# Designing an antibody against a BsuBI/PstI endonuclease domain

A tyrosine in a loop, just past the end of a β-strand, was the landmark of this site on a bacterial BsuBI/PstI restriction endonuclease domain-containing protein. The binder was an antibody Fv. All structures and changes in binding described here came from computer prediction, with none measured at the bench.

Target sequence: MPDIVIYDSYKEWLFLIEVVTSHGPVSPKRVIELEDFTKECKAGKVYVTAFPDKTEFKKHVADIAWETEVWIAENPDHMIHFNGDRFIGPRN

Starting design: VH: QVQLQESGPGLVKPSETLSLTCTVSGGSIGLGRYRWGWIRQPPGKGLEWIGSISILGRTNYNPSLKSRVTISVDTSKNQFSLKMNSMTAADTAVYYCARITTIYIVTSRGATGGELDYWGQGTLVTVSS VL: QSALTQPPSVSGAPGQRVAISCTGSSANPEAGDGIHWYQQLPRTAPKLLIYGNSNRASGVPDRFSGSQSGTSASLVITGLQPEDEADYFCQSFELSKLLHVFGTGTKVTVL

Backbone model:
């Protein structure tokens, strides 16, 4: 069970959020567990690792799975997407 | 302040289609991130969820009614609508429209979200054979 | 359909305390949490009273309170008034099924 589950029924998006102070980041192993946990769900899925600050983020950066998001509480207006095989190209 | 009002016929013959419209005033249905829903209540009985729609056209229906229900939205008229086919006497009820909050949150401290924060006054629909 | 179970009726004299339970079924382990409460005065539409177990909607007197423990939620009315005579419904959103579920309803009678 993720630390925080948010469902936005307007967009039909499901956010599964791991808070690093209680759990490790969303690693490749964790993605497999979350995919199994959500396999019956038809919503679009967003996997998020939440950190309090950049210092904590730096400690875990190598462990974060591609195609997941990072949210840092000290920069609350932004998310960092770990773009893997779905790199979409340069900005327009 | 947002207000909702149901309109449509109060009497429907068996096997015919119910068509109701909910008109939203005091705010735009196109602003904000809400779902717009229909609920019914047979006389003297409890509330039954029918379904909902967002302005993005995404519907969610009660599985027991899904085969007979269509919900649509018209943002230019600030309205959303219910059609229910094959009406029977068991469908006699007061029909309500409502606004539904869309953010559902679950943590170790509990859950919240999905409340119906504004309701219409209701309209009685009688199915008479 | 999943249901939230409520007692059919409760009663009290003016000034007394009444409590209404809302119990989730074992078929949905998340039932009984995230409970919203509605007041339906005679011949009127339901009105949101409490949301997210314990938060009062705007304009709701603080003699209405809500709580949740285990598989059950509770609405408490203290200082019962004649105008509190109404039907009360609980409701939740079952995330696993994407369904809105209403309680069976409780008639509150003021003696």
């Amino acid at each position: 069970m993720p630390d925080i589950v948010i469902y936005d029924s307007y967009k039909e998006w499901l956010f599964l959020i791991e808070v690093v102070t209680s759990h490790g980041p969303v690693s490749p192993k964790r993605v497999i567990e979350l995919e199994d946990f959500t396999k019956e769900c038809k919503a679009g899925k967003v996997y998020v690792t939440a950190f309090p600050d950049k210092t904590e983020f730096k400690k875990h950066v190598a462990d974060i799975a591609w195609e997941t998001e990072v949210w840092i509480a000290e920069n609350p207006d932004h998310m960092i997407h770990f773009n893997g095989d779905r790199f979409i190209g340069p900005r327009n | 302040q947002v207000q909702l009002q149901e309109s449509g016929p109060g009497l429907v013959k068996p096997s015919e289609t119910l068509s109701l419209t909910c008109t939203v005033s005091g705010g735009s249905i196109g602003l904000g991130r809400y779902r717009w829903g229909w609920i019914r209540q047979p006389p003297g009985k409890g509330l039954e969820w029918i379904g909902s729609i967002s302005i993005l056209g995404r519907t969610n229906y009660n599985p027991s009614l899904k085969s007979r229900v269509t919900i649509s939205v018209d943002t230019s008229k600030n309205q959303f609508s219910l059609k229910m086919n094959s009406m029977t006497a068991a469908d006699t009820a007061v029909y309500y429209c409502a606004r539904i909050t869309t953010i559902y949150i679950v943590t170790s401290r509990g859950a919240t979200g999905g409340e119906l924060d504004y309701w219409g006054q209701g309209t009685l629909v009688t199915v008479s054979s | 359909q999943s249901a939230l179970t409520q007692p059919p009726s409760v009663s009290g004299a003016p000034g007394q305390r009444v409590a209404i339970s809302c119990t989730g079924s074992s078929a949905n382990p998340e039932a009984g949490d995230g409970i919203h409460w509605y007041q339906q005065l005679p011949r009127t539409a339901p009105k949101l009273l409490i949301y997210g177990n314990s938060n009062r909607a705007s304009g709701v007197p603080d003699r209405f309170s809500g709580s949740q423990s285990g598989t059950s939620a509770s609405l408490v009315i203290t200082g019962l008034q004649p105008e509190d005579e109404a039907d009360y419904f609980c409701q939740s959103f079952e995330l696993s099924k994407l369904l809105h579920v209403f309680g069976t309803g409780t008639k509150v009678t003021v003696l």

The prefixes H: and L: mark the heavy and light chains, and unprefixed residues belong to the target. Numbering runs sequentially along each chain rather than following an antibody scheme.

At the start, CDR-H1 and CDR-H2 surrounded that tyrosine, Tyr10. CDR-H3 ran along the target's strand, making backbone hydrogen bonds with Val5, Tyr7 and Ser9, while CDR-L3 covered Tyr7.

## Candidate 1

H:Ser54→Thr/H:Val106→Leu/H:Ser108→Lys/L:Glu30→Arg strengthened the modelled interaction and became the current lead. H:Leu106 kept the backbone bond to Val5 and reached Met1, while H:Lys108 turned a glancing contact with Asp3 into a salt bridge. H:Thr54 still lay against Tyr10, and L:Arg30 had no steady partner. The new contacts plausibly outweighed the loss of H:Arg33's salt bridge to Asp8, though no single mutation could be credited.

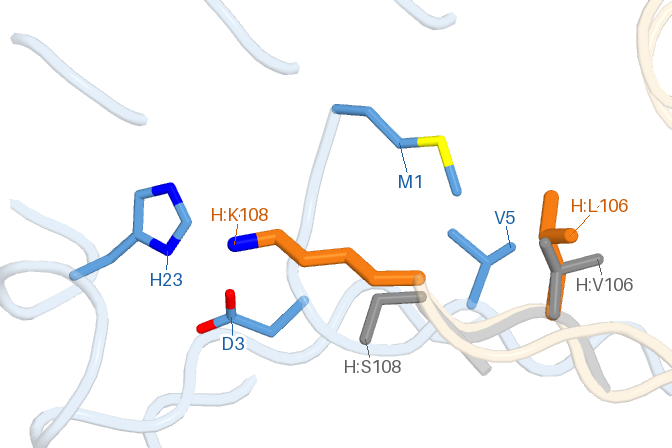
H:Val106→Leu and H:Ser108→Lys with Met1, Asp3, Val5 and His23; old side chains are gray, new ones orange and target residues blue. Only one of the repeated predictions is pictured each time, with dashes for its possible hydrogen bonds; the discussion ignores those that don't recur across predictions.

## Candidate 2

H:Thr54→Ser/H:Leu106→Arg was predicted to be harmful and was dropped. Both positions kept their contacts, and H:Arg33 even regained Asp8, so the contacts did not explain the decline. A charged arginine may have suited the nonpolar Met1 side chain less well than leucine.

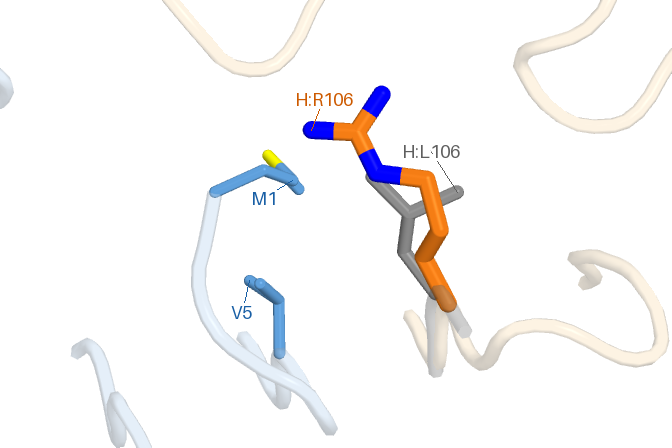
H:Leu106→Arg with Met1 and Val5.

## Candidate 3

With H:Leu106→Ile/L:Leu95→Ala, the modelled interaction became much weaker, and the current lead stood. Isoleucine, which branches nearer the backbone, kept the Val5 bond but lost Met1. L:Ala95 still touched Tyr7 but offered the ring less surface. Either reduction in hydrophobic packing could have mattered.

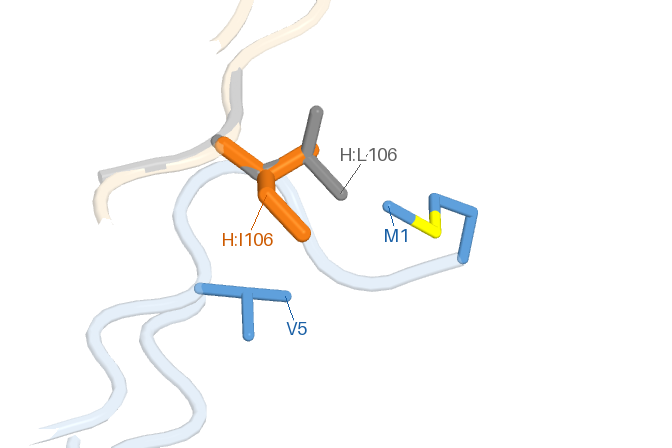
H:Leu106→Ile with Met1 and Val5.

## Candidate 4

H:Thr102→Lys/H:Lys108→Gln was predicted to be very harmful and was discarded. No reliable binding pose emerged. H:Thr102 had nestled against Ser9 and Tyr10, with its backbone hydrogen-bonded to Ser9, so a long lysine may not have fitted. Glutamine also removed the charge that had paired with Asp3.

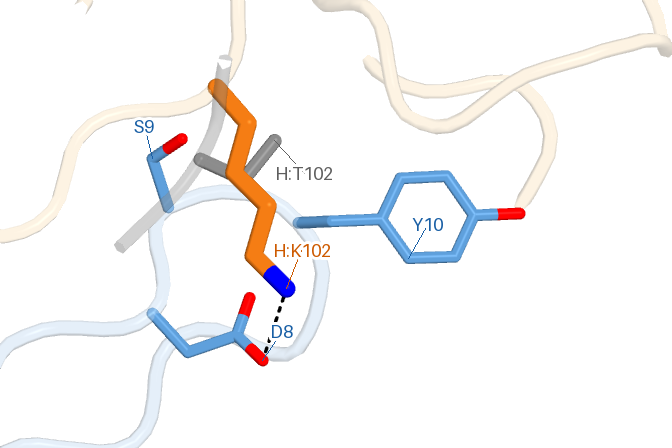
H:Thr102→Lys with Asp8, Ser9 and Tyr10.

## Candidate 5

H:Gly114→Leu/L:Gly32→Val was predicted to be helpful and became the current lead. Neither glycine had made steady contact; H:Leu114 only grazed Tyr7 and Ser9, and L:Val32 stayed clear. Elsewhere, H:Leu106 gained packing with Val5 and L:Leu95 with Leu14, while H:Arg58 lost its salt bridge to Glu12. The benefit may have been indirect, since replacing flexible glycines can steady a loop.

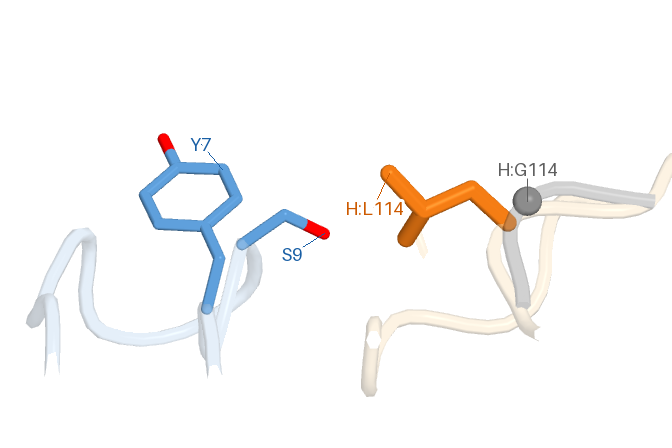
H:Gly114→Leu with Tyr7 and Ser9.

## Candidate 6

H:Tyr34→His/H:Ile105→Val left the modelled interaction essentially unchanged and was not retained. Histidine, like tyrosine, only brushed Tyr10. H:Val105 settled against Ile6, which the isoleucine had merely skimmed, but H:Leu106 lost its packing with Val5. These shifts may have cancelled out.

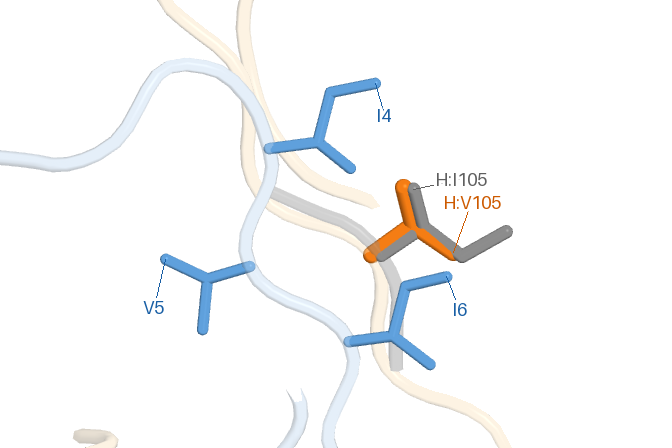
H:Ile105→Val with Ile4, Val5 and Ile6.

## Candidate 7

H:Arg35→Tyr/H:Ile103→Leu weakened the modelled interaction sharply and was rejected. The complex could no longer be placed with confidence. H:Arg35 had lain against Ser9, hydrogen-bonded to its backbone and formed a salt bridge with Glu12, a combination that neutral tyrosine cannot reproduce. That loss seemed the likelier cause, although replacing H:Ile103, which had rested on Asp8, may have contributed.

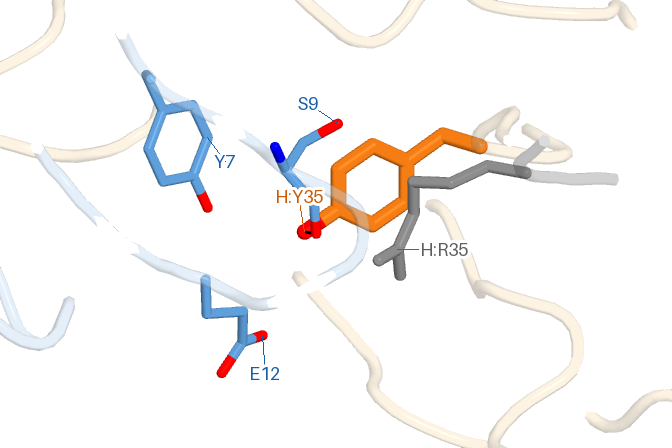
H:Arg35→Tyr with Tyr7, Ser9 and Glu12.

## Candidate 8

For H:Thr54→Lys/H:Thr102→Trp/H:Tyr104→Ile/H:Leu106→Phe, the prediction was severe harm, so the current lead remained. The model found no convincing arrangement. The mutations replaced both small threonines beside Tyr10 and all three residues whose backbones paired with Val5, Tyr7 and Ser9. Crowding at H:102 would fit candidate 4, but the causes could not be separated.

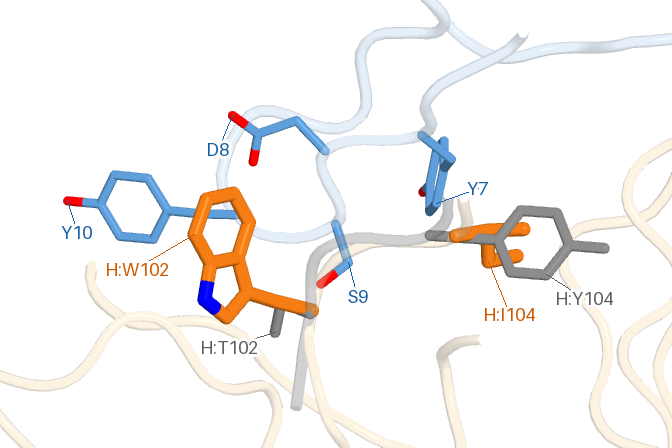
H:Thr102→Trp and H:Tyr104→Ile with Tyr7, Asp8, Ser9 and Tyr10.

## Candidate 9

H:Arg58→Leu/L:Ser96→Met made the modelled interaction stronger and became the current lead. H:Arg58, already without its salt bridge, had simply rested on Glu12; leucine touched both Lys11 and Glu12, whose carbon stems can support nonpolar packing. Unlike the serine, L:Met96 reached the target, meeting Phe37 and Thr38 on a helix. The wider contact probably outweighed a new approach between the like charges of framework H:Lys66 and Lys42.

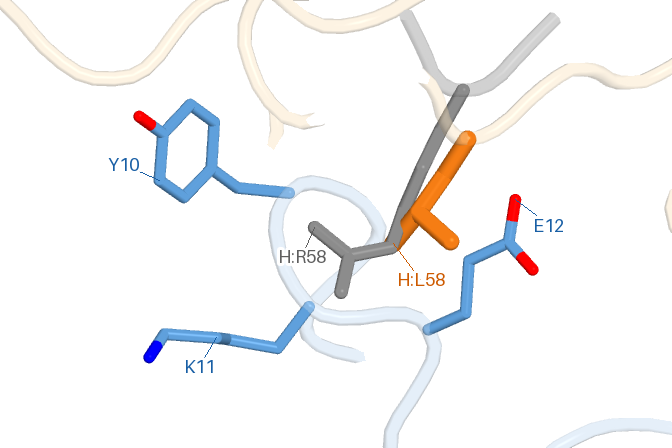
H:Arg58→Leu with Tyr10, Lys11 and Glu12.

## Candidate 10

The modelled interaction grew weaker with L:Phe93→Tyr/L:Leu95→Phe, which was set aside. L:Tyr93 stayed against Tyr7. L:Phe95 kept leucine's contacts with Val5 and Leu14 but lost Tyr7, and L:Leu98 lost Cys41. A flat, rigid ring may have fitted this hydrophobic patch less well than leucine.

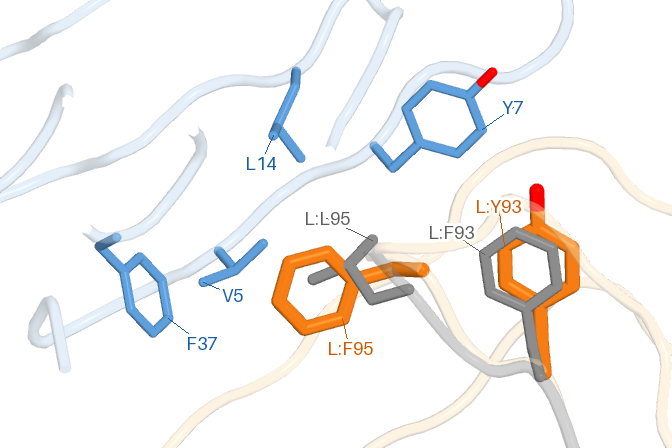
L:Leu95→Phe and L:Phe93→Tyr with Val5, Tyr7, Leu14 and Phe37.

## Candidate 11

H:Thr54→Asp/H:Leu56→Asn/H:Leu58→Ile/H:Ile103→Tyr was predicted to be strongly harmful and went no further. H:Asp54 left Tyr10 and brought a negative charge near Glu12, H:Asn56 scarcely reached Tyr10, and H:Ile58 lost Lys11. H:Tyr103 still rested on Asp8, but neighbouring H:Thr102 no longer packed against Ser9 or Tyr10. H:Leu114 gained Tyr7, apparently too little to offset the repulsion and the uncovering of Tyr10.

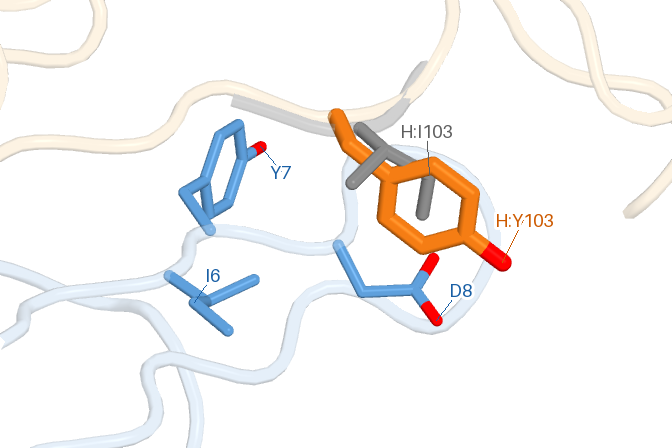
H:Ile103→Tyr with Ile6, Tyr7 and Asp8.

## Candidate 12

H:Leu56→Tyr/H:Leu106→Met was predicted to be harmless but brought no gain, so the current lead was kept. H:Tyr56 still covered Tyr10, and flexible, nonpolar methionine reproduced leucine's contacts with Met1 and Val5. H:Ile55 slipped off Tyr10, while H:Lys66 moved away from the like-charged Lys42.

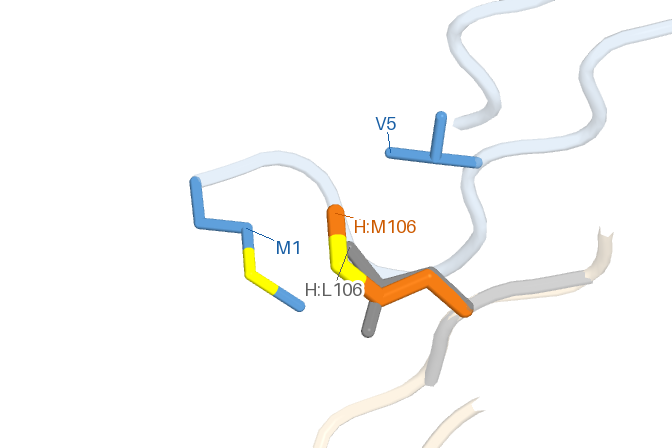
H:Leu106→Met with Met1 and Val5.

## Candidate 13

H:Ile55→Leu/H:Ile103→Arg/H:Leu114→Thr/L:Arg30→Leu left the modelled interaction far weaker and was abandoned. H:Arg103 stopped packing on Asp8 and bonded to Ser9, while H:Thr102 lost its backbone pairing there, suggesting that CDR-H3 had slipped along the target. H:Leu55 only grazed Tyr10, H:Leu56 lost it, and H:Thr114 barely reached Ser9. L:Leu30 lacked the contact that the arginine had by then made with Met1. New hydrogen bonds from H:Arg35 to Tyr10 and H:Asn60 to Glu12 did not compensate.

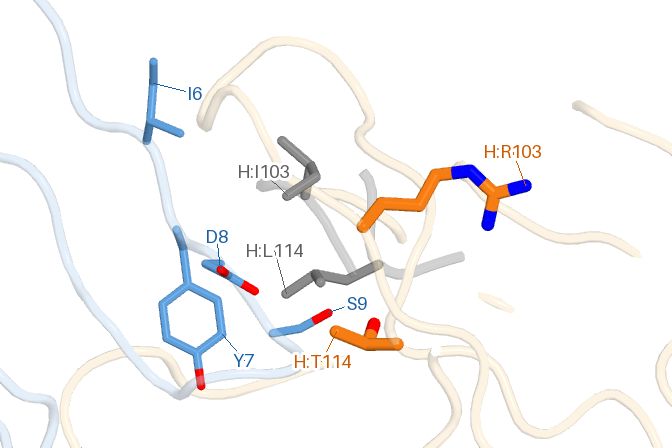
H:Ile103→Arg and H:Leu114→Thr with Ile6, Tyr7, Asp8 and Ser9.

## Candidate 14

H:Gly32→Lys/H:Arg33→Ala/H:Ile55→Leu/H:Tyr104→Glu was predicted to do great harm and was not adopted. H:Lys32 made no steady contact, and H:Leu55 again barely met Tyr10. H:Ala33 stayed on Tyr10 and relieved the like-charge approach to Lys11, but gave up the restored salt bridge to Asp8. H:Glu104 kept the backbone bond to Tyr7 without tyrosine's packing, suggesting that backbone pairing alone was insufficient.

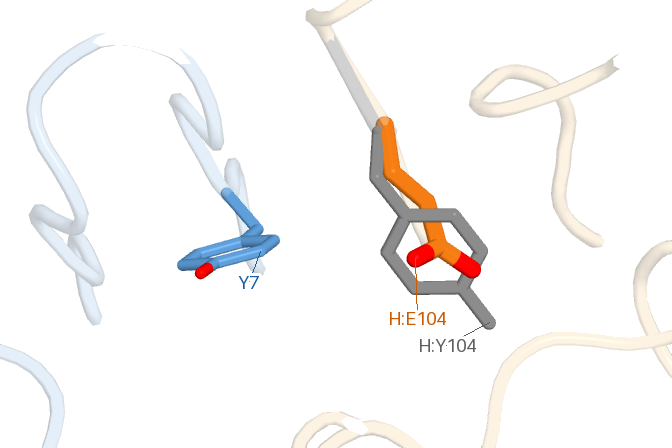
H:Tyr104→Glu with Tyr7.

## Candidate 15

With H:Tyr34→Asp/L:Leu98→Met, the modelled interaction held about steady, and the current lead stayed. H:34 remained on the fringe of Tyr10, which may explain why it tolerated a charge. L:Met98 kept Tyr7 and exchanged Cys41 for Ala43, while H:Thr102 lost its packing with Ser9.

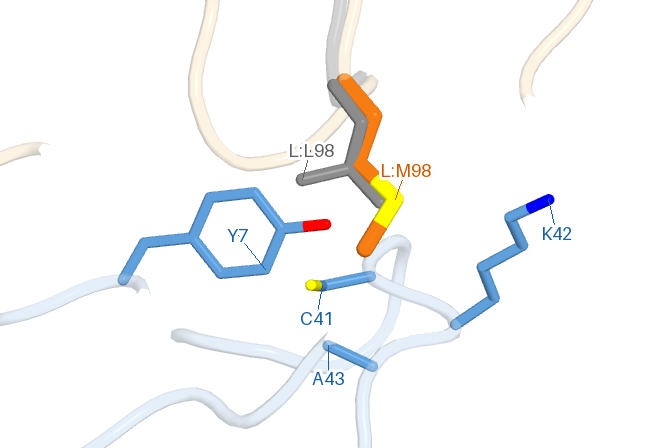
L:Leu98→Met with Tyr7, Cys41, Lys42 and Ala43.

## What the target wants from a binder

Candidate 9, which also carried the mutations of candidates 1 and 5, was the best overall. Its interface was modelled with confidence, and its predicted interaction was far stronger than that of the starting design.

Final design: VH: QVQLQESGPGLVKPSETLSLTCTVSGGSIGLGRYRWGWIRQPPGKGLEWIGSITILGLTNYNPSLKSRVTISVDTSKNQFSLKMNSMTAADTAVYYCARITTIYILTKRGATGLELDYWGQGTLVTVSS VL: QSALTQPPSVSGAPGQRVAISCTGSSANPRAVDGIHWYQQLPRTAPKLLIYGNSNRASGVPDRFSGSQSGTSASLVITGLQPEDEADYFCQSFELMKLLHVFGTGTKVTVL

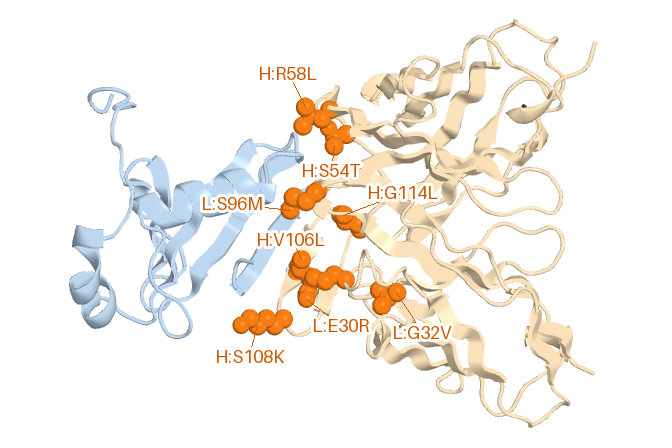
The final complex, with the target in pale blue, the binder in pale orange and side chains that differ from the start as orange spheres.

Because mutations came in groups, each preference remained an inference. The predictions favored a CDR-H3 backbone paired with Val5, Tyr7 and Ser9, with compact threonine at H:102, isoleucine at H:103, an aromatic ring at H:104, and leucine or methionine at H:106 to reach Met1.

Around Tyr10, they favored H:Thr54, H:Ile55 and a large hydrophobic residue at H:56, with H:Leu58 against Lys11 and Glu12. On the light chain, L:Phe93, L:Leu95 and leucine or methionine at L:98 covered Tyr7, while L:Met96 extended the interface to Phe37 and Thr38. Positive charge suited H:35, facing Glu12, and H:33, facing Asp8; the early salt bridge from H:Lys108 to Asp3 was not among the final contacts.

The predictions argued against bulk at H:102, negative charge near Glu12, removal of H:Arg35, and mutations that stripped packing from Tyr7 or Tyr10.